Designing a minibinder against a DUF2577 domain-containing protein

The target is a small protein containing DUF2577, a domain of unknown function.

Target sequence: MLDIIKKASLGAVGSTNPVAFSYGTVTVAAPLQIQVDQRFILSGAALVLPESVMESKLEWDGREIVLRRGLEKGDRVLMVRMQGGQSYVVLDRLVDPV

The binder is a helical miniprotein of 77 residues.

Starting design: SPLDAVLLDADVTEEEGWVAFSKWVNEEFAEYLAENGPGSISFEEFFDAAVEEMLADLKENGTPEQLAKFKRRLARQ

Structure prediction before any mutation:
Amino acid sequence: MLDIIKKASLGAVGSTNPVAFSYGTVTVAAPLQIQVDQRFILSGAALVLPESVMESKLEWDGREIVLRRGLEKGDRVLMVRMQGGQSYVVLDRLVDPV
Amino acid sequence: SPLDAVLLDADVTEEEGWVAFSKWVNEEFAEYLAENGPGSISFEEFFDAAVEEMLADLKENGTPEQLAKFKRRLARQ
């Protein structure tokens, strides 16, 4: 921890980290981990999940109806890196073209 | 450290070690942001620094095999 904090402080200033699109692959579904562009794995606070990529269920008359499944291992996703590069938004799950 | 215990364990697979390392980096990044505020460093820069630190730690405290295991996973990126 001390060495990482010291190195991070030395490297922090002057970098440009513009908004950019990235691809990701879900490597672990729970807790969610996504590998970005073959480089690193994001989890926790660095991930921003809109409701549209989360599991959606309807409960009716004691029954559970799944309207949209959640992200699963192996899913490909489109992501946006927010300016500053400190968080990534998962925009949607991708599918293969027909 | 708990991370060293995982990465130095001979029974931990290459991918299991990478997942543990990645989880640790993400937790440290969240703490760093809480202490230093937004805009101080990107995740990419923080991750790269963490990789350099882990390589140094494995060189000092690990075996050549453990160091090579971590390097092989890095090279797959």
């Amino acid at each position: 921890m001390l060495d990482i904090i010291k190195k991070a402080s030395l490297g922090a200033v002057g970098s440009t980290n513009p908004v950019a699109f990235s691809y990701g692959t879900v490597t672990v579904a729970a807790p969610l981990q996504i590998q970005v562009d073959q480089r690193f794995i994001l989890s926790g606070a660095a991930l921003v999940l809109p409701e549209s990529v989360m599991e959606s269920k309807l409960e009716w008359d004691g029954r559970e109806i799944v309207l949209r499944r959640g992200l699963e291992k192996g899913d490909r996703v489109l992501m946006v890196r927010m300016q500053g590069g400190q968080s990534y938004v998962v925009l949607d799950r991708l599918v293969d073209p027909v | 450290s708990p991370l060293d215990a995982v990465l130095l364990d001979a029974d931990v697979t290459e991918e299991e070690g990478w997942v543990a390392f990645s989880k640790w980096v993400n937790e440290e990044f969240a703490e760093y942001l809480a202490e230093n505020g937004p805009g101080s460093i990107s995740f990419e820069e923080f991750f790269d620094a963490a990789v350099e630190e882990m390589l140094a730690d494995l060189k000092e405290n690990g075996t050549p095999e453990q160091l090579a295991k971590f390097k092989r996973r890095l090279a797959r990126q």

The site combines the target's N-terminal helix, including Ile4, Ile5 and Ala8, with a strand running from Arg39 to Leu42 and a loop carrying Gly85 and Gln86. All structures and binding changes described here come from a computer model's assessment of each variant, and none has been measured. Each round alters the parent sequence, meaning the best design so far, and is compared with it.

Round 1. Alanine goes in place of Phe29, a residue of the binder's first helix that rests against the target's Gln86. The modelled interaction gets weaker, and the substitution is dropped. The variant has no reliable predicted pose, so its contacts cannot be read. A methyl group covers much less surface than a phenyl ring, and probably leaves a gap beside the target's loop.

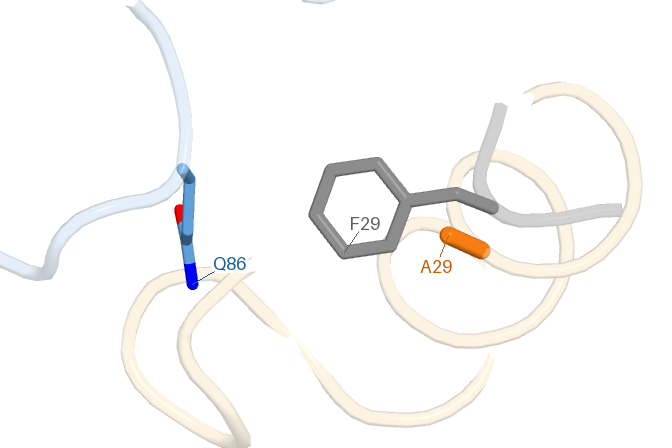
Alanine in place of binder Phe29 near target Gln86, with the old side chain gray, the new one orange and target residues blue. Here and below, any dashes link polar atoms that lie close in one sampled model; a bond that most other predictions lack is treated as absent in the text.

Round 2. In the binder's second helix, Glu53 lies against the target's Ile4 and close to the like charge of its Asp3. With alanine in place of Glu53, predicted binding is about the same, and the parent sequence stays. The alanine only grazes Ile4. Relief from charge repulsion may offset the lost packing, or neither may matter much.

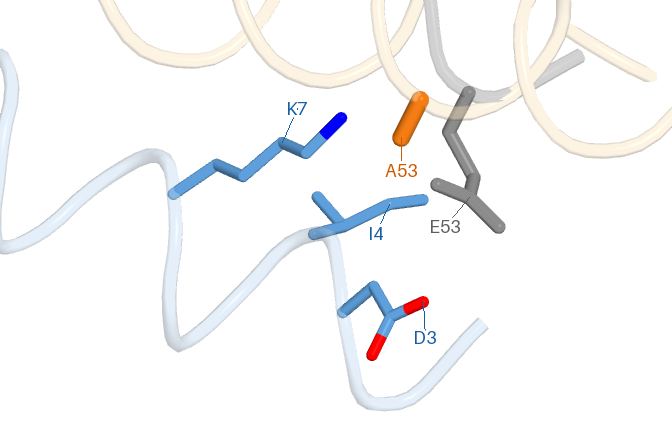
Alanine in place of binder Glu53, with target Asp3, Ile4 and Lys7.

Round 3. The first helix takes isoleucine in place of Asn26, glycine in place of Glu31 and serine in place of Glu35. Asn26 hydrogen-bonds to the backbone of the target's Ile41 and Ser43 and packs against its Leu42 and Ser43. Glu31 just brushes the target's Met1, and Glu35 has no lasting partner. The modelled interface deteriorates sharply, and the set is discarded. No dependable pose emerges. Isoleucine's side chain cannot form the asparagine's hydrogen bonds, which makes it a natural suspect, but glycine also tends to loosen a helix, and the effects cannot be separated.

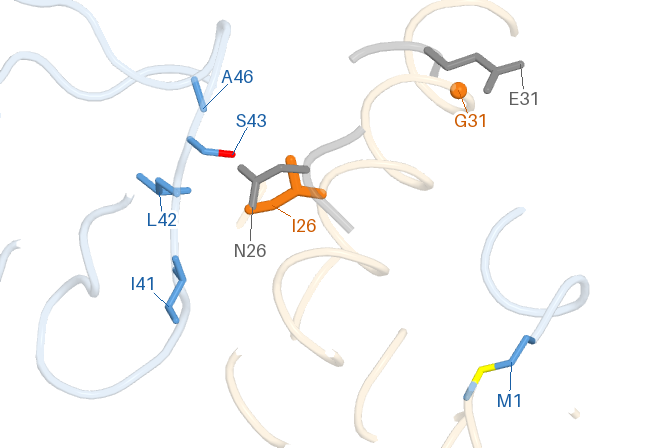
Isoleucine in place of binder Asn26 and glycine in place of Glu31, with target Met1, Ile41, Leu42, Ser43 and Ala46.

Round 4. The binder receives threonine in place of Glu44, alanine in place of Asp48 and leucine in place of Gln77. Glu44, in the second helix, forms salt bridges with the target's Arg39 and Arg81 and packs against its Arg39 and Phe40. Nearby Asp48 also pairs with Arg39, and the terminal Gln77 leans on that same arginine. Together the substitutions are predicted to diminish binding greatly, and none is kept. The model cannot place this variant with confidence. Removing the negative charges that face the arginines is a plausible cause, though no single substitution can be blamed.

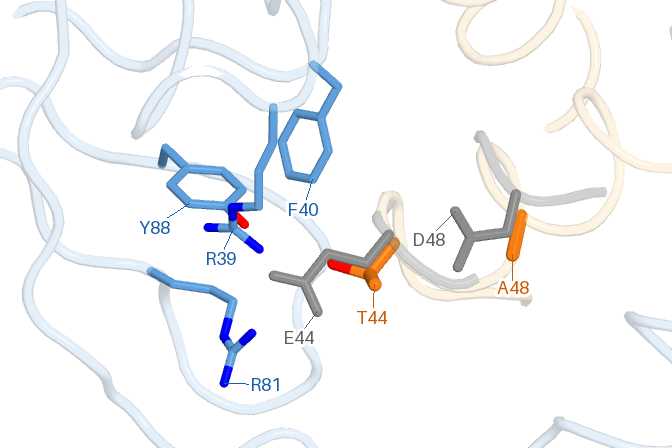
Threonine in place of binder Glu44 and alanine in place of Asp48, with target Arg39, Phe40, Arg81 and Tyr88.

Round 5. This round puts leucine in place of Ser22, alanine in place of Glu45 and methionine in place of Phe47. From the first helix, Ser22 touches the target's Ile41. From the second, Glu45 hydrogen-bonds to the target's Ser15 and Phe47 packs against its Phe40. The variant comes out far behind in the prediction and is set aside. Its pose is uncertain. It gives up a hydrogen-bonding group and an aromatic ring while bringing a branched, nonpolar side chain up to the target's strand, and any of these could contribute.

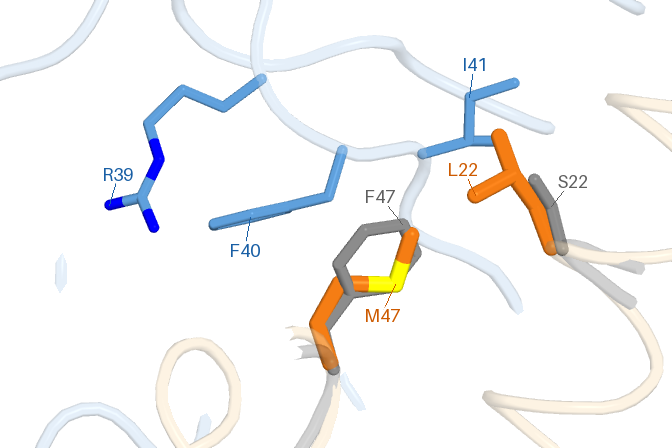
Leucine in place of binder Ser22 and methionine in place of Phe47, overlaid on the parent's pose, with target Arg39, Phe40 and Ile41.

Round 6. Tyrosine goes in place of Phe43 at the start of the binder's second helix. The phenylalanine packs against the target's Phe40 and Leu42, and its backbone hydrogen-bonds to that of the target's Gly85. The change is predicted to destabilize the complex, so phenylalanine stays. No trustworthy pose is available. Tyrosine adds only a hydroxyl group, which suggests that this greasy patch is closely matched to the plain ring, with no room or partner for a polar tip.

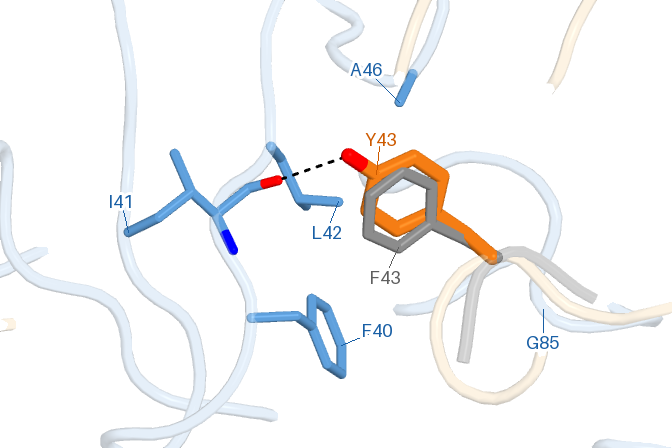
Tyrosine in place of binder Phe43, with target Phe40, Ile41, Leu42, Ala46 and Gly85.

Round 7. The binder takes glutamine in place of Glu28 and leucine in place of Tyr32 in the first helix, plus methionine in place of Ala49 in the second. Tyr32 packs against the target's Ile5, while Glu28 and Ala49 hardly reach the target's Met1 and Lys7, respectively. The modelled interaction gets stronger, and this variant becomes the parent sequence. Gln28 now lies against the target's Ile4 and Ile5, Leu32 against its Ile5 and Ala8, and Met49 against its Lys7 and Ala8. Unchanged binder residues join in: Glu31 meets the target's Ile5, Asn36 hydrogen-bonds to its Ser9, and Glu53 forms a salt bridge with its Lys7. Uncharged, flexible side chains seem to cradle the largely hydrophobic face of the target's helix more closely, although the credit belongs to the set as a whole.

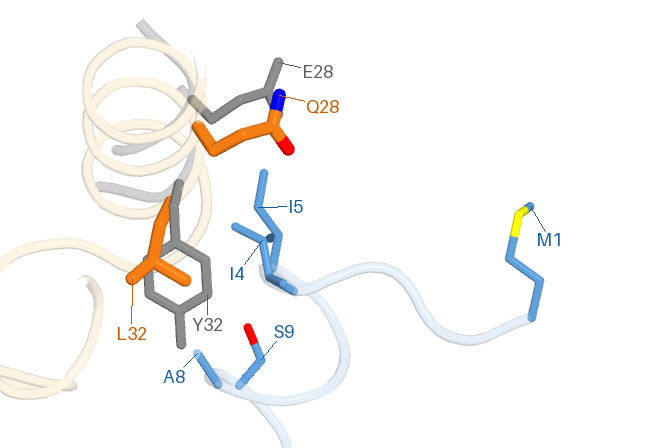
Leucine in place of binder Tyr32 and glutamine in place of Glu28, with target Met1, Ile4, Ile5, Ala8 and Ser9.

Round 8. Tyrosine in place of Phe43 is now tried in the new parent sequence, where the phenylalanine still sits against the target's Phe40 and Leu42 and shares a backbone hydrogen bond with its Gly85. The variant comes out behind in the prediction and is not kept. Its placement is again unreliable. The same result in both backgrounds points to a local mismatch that extra packing on the target's helix does not make up for.

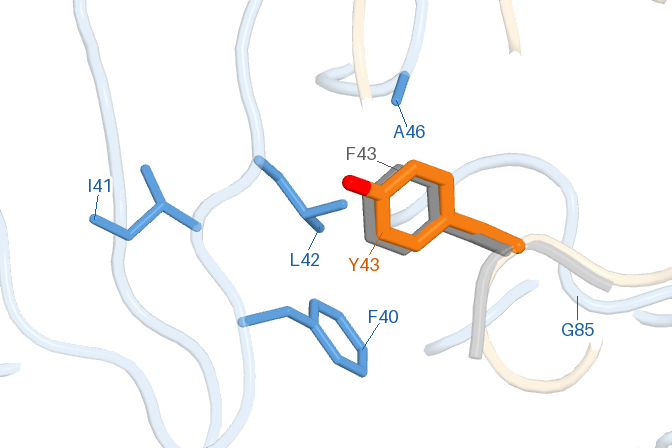
Tyrosine in place of binder Phe43 in the current parent sequence, with target Phe40, Ile41, Leu42, Ala46 and Gly85.

Round 9. Lys23, in the binder's first helix, makes no consistent contact with the target. Leucine in place of Lys23 is predicted to boost binding, and it enters the parent sequence. The leucine packs against the target's Gln33. Elsewhere, the binder's Trp18 gains a hydrogen bond to the backbone of the target's Arg39, and its Glu44 gains one to the target's Tyr88. Glutamine has methylene groups beneath its polar tip, and leucine can probably settle on these more readily than a mobile, charged lysine.

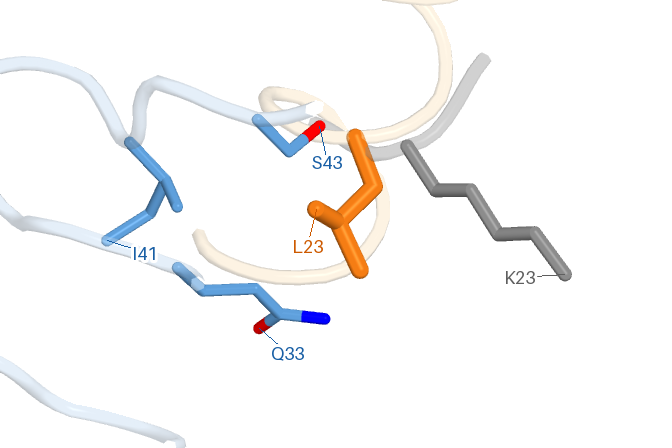
Leucine in place of binder Lys23, with target Gln33, Ile41 and Ser43.

Round 10. Glutamine goes in place of Arg73, which reaches from the binder's third helix to hydrogen-bond with the backbone of the target's Gln38. The modelled interface deteriorates, and arginine is retained. The glutamine finds no steady partner, and the bond from the binder's Trp18 to the target's Arg39 disappears too. Arginine's long reach and broad hydrogen-bonding head probably suit this gap in a way other polar side chains do not.

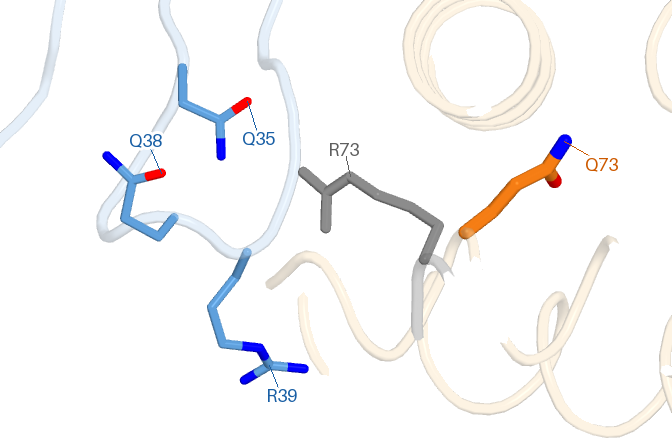
Glutamine in place of binder Arg73, with target Gln35, Gln38 and Arg39.

Round 11. The substitutions are valine in place of Glu31, arginine in place of Glu53 and lysine in place of Arg73. In the parent sequence, Glu31 touches the target's Ile5, Glu53 touches its Ile4 and pairs with its Lys7, and Arg73 bonds to its Gln38 backbone. This combination is predicted to destabilize the complex and is dropped. None of the new side chains keeps a steady contact. The binder's Trp24 and Gln28 also leave the target's Ile4, and the Trp18 hydrogen bond is lost. Arginine at position 53 may be repelled by Lys7, while valine and lysine may lack the reach of the residues they replace, but their individual shares are unknown.

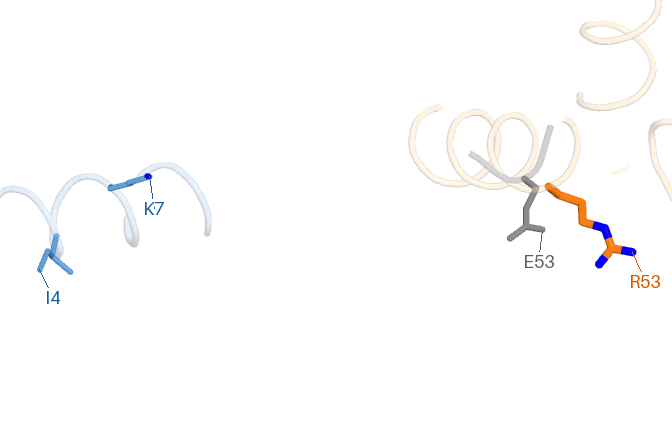
Arginine in place of binder Glu53, with target Ile4 and Lys7.

Round 12. Methionine goes in place of Phe43, the binder's ring against the target's Phe40 and Leu42, whose backbone bonds to the target's Gly85. The modelled interaction gets weaker, so the parent sequence stands. Methionine keeps the Leu42 contact and the backbone bond but misses Phe40. Contacts along the first helix also shift: the binder's Gln28 meets the target's Leu2, and its Glu31 and Leu32 meet the target's Lys6, while Trp24 and Gln28 lose the target's Ile4 and Asn26 stops packing on the target's Ser43. Taken with the tyrosine results, this suggests that the site needs both the flat shape and the nonpolar character of phenylalanine.

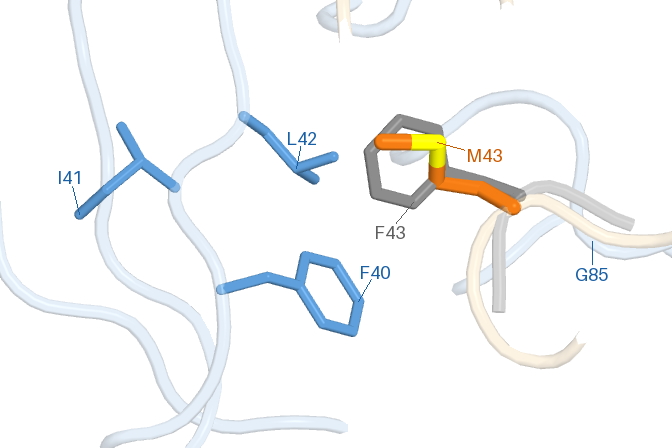
Methionine in place of binder Phe43, with target Phe40, Ile41, Leu42 and Gly85.

Round 13. Asn36, at the end of the binder's first helix, hydrogen-bonds to the target's Ser9. Glutamine in place of Asn36 leaves the prediction essentially level and is not adopted. The longer amide still bonds to Ser9, although the binder's Leu32 loses the target's Ala8 and the Trp18 hydrogen bond drops out. This position appears to tolerate some variation in length.

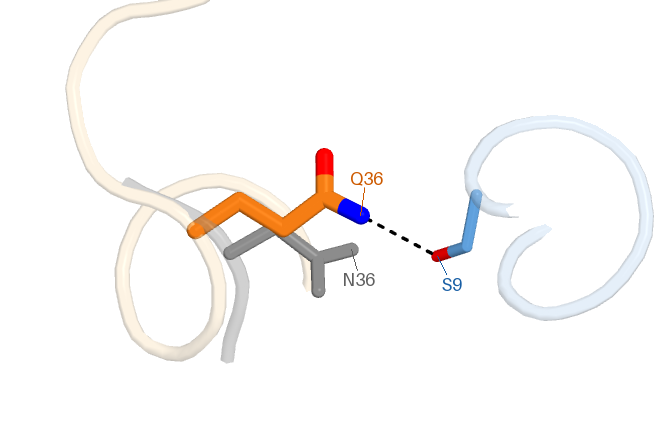
Glutamine in place of binder Asn36, with target Ser9.

Round 14. Asparagine goes in place of Ser22, the small first-helix residue that touches the target's Ile41. The modelled interface improves greatly, and the variant becomes the parent sequence. Asn22 keeps that packing and adds a hydrogen bond to the Ile41 backbone. The binder's Glu44 gains packing against the target's Arg39, while the Trp18 bond to that arginine's backbone is lost. An exposed strand edge offers backbone groups in need of partners, and asparagine seems to have the length and polarity to reach them, much as the binder's Asn26 does a turn away. The leucine in round 5 could not supply such a bond, though it was never tested alone.

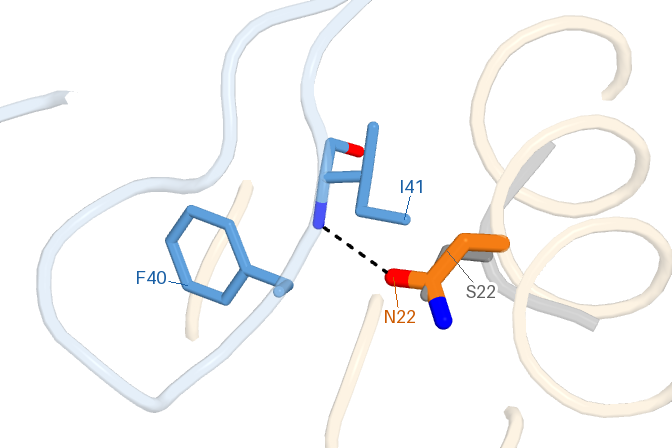
Asparagine in place of binder Ser22, with target Phe40 and Ile41.

Round 15. Histidine goes in place of Asn36, the binder's hydrogen-bonding partner for the target's Ser9. Predicted binding hardly moves, and asparagine remains. The histidine only skims Ser9, and the binder's Leu32 loses contact with the target's Ala8. Since amides and histidine all fare alike here, the bond to Ser9 probably contributes little.

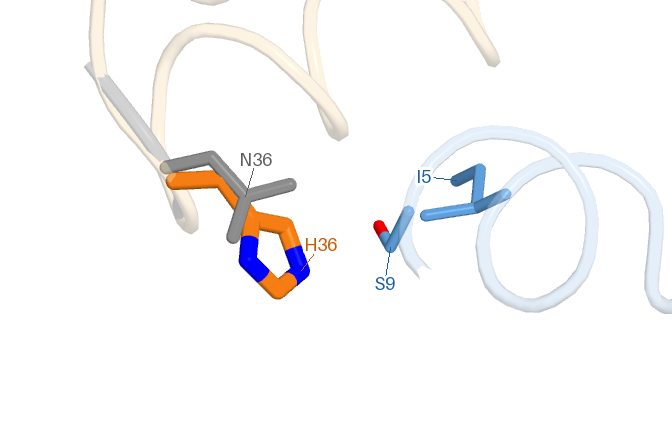
Histidine in place of binder Asn36, with target Ile5 and Ser9.

Round 16. Val19, early in the binder's first helix, packs against the target's Ile41. Proline in place of Val19 is predicted to diminish binding and is not carried forward. Proline still touches Ile41, and the binder's Asp57 picks up the target's Met1, but its Leu23 comes away from the target's Gln33. Proline has a rigid ring and no backbone NH, so it may distort the helix enough to displace Leu23, a turn further along.

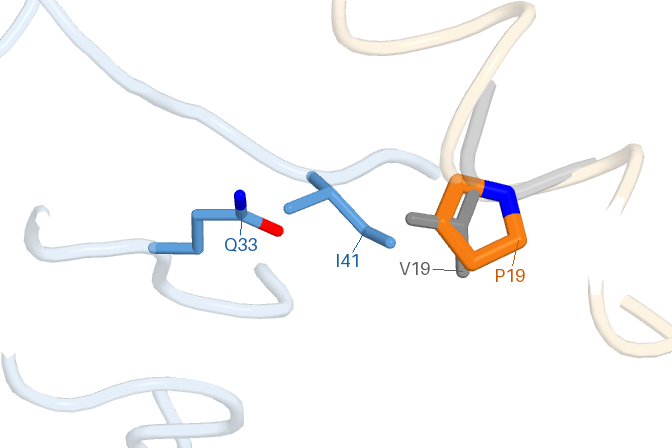
Proline in place of binder Val19, with target Gln33 and Ile41.

The best design overall is the one from round 14. It carries Asn22, Leu23, Gln28, Leu32 and Met49, has a confidently modelled interface, and comes out far ahead of the starting design in the prediction.

Final design: SPLDAVLLDADVTEEEGWVAFNLWVNEQFAELLAENGPGSISFEEFFDMAVEEMLADLKENGTPEQLAKFKRRLARQ

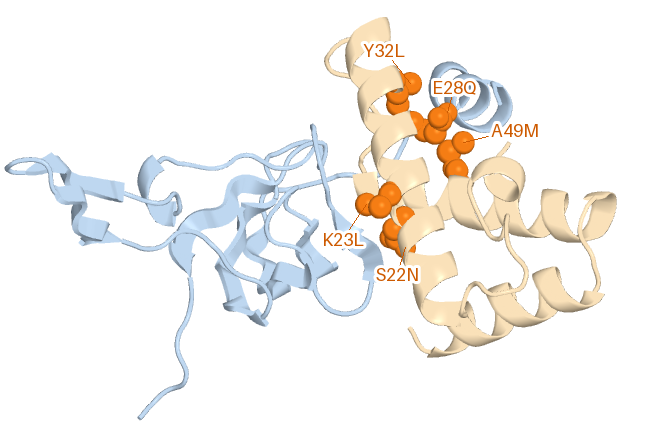
The whole final complex, with the target pale blue, the binder pale orange and the side chains that differ from the start as orange spheres.

What does this target want from a binder? Along its strand, the predictions favor amides that hydrogen-bond to the backbone, clearly so for the binder's Asn22 and probably for Asn26, with Val19 and Leu23 packing alongside. They favor phenylalanine at binder position 43, against the target's Phe40 and Leu42, and at position 29, against its Gln86. Around the target's N-terminal helix they favor Gln28, Leu32 and Met49 as a group. Arg73 is preferred for reaching the target's Gln38 backbone, and an acidic side chain at position 44 looks well suited to its Arg39 and Arg81, though that was tested only in combination. Position 36 is permissive.

The predictions disfavor tyrosine or methionine at binder position 43, alanine at 29, glutamine at 73 and proline at 19. With less certainty, they also argue against stripping away the acids that face the target's arginines, putting nonpolar side chains at 22 and 26, or placing a positive charge at 53 beside the target's Lys7.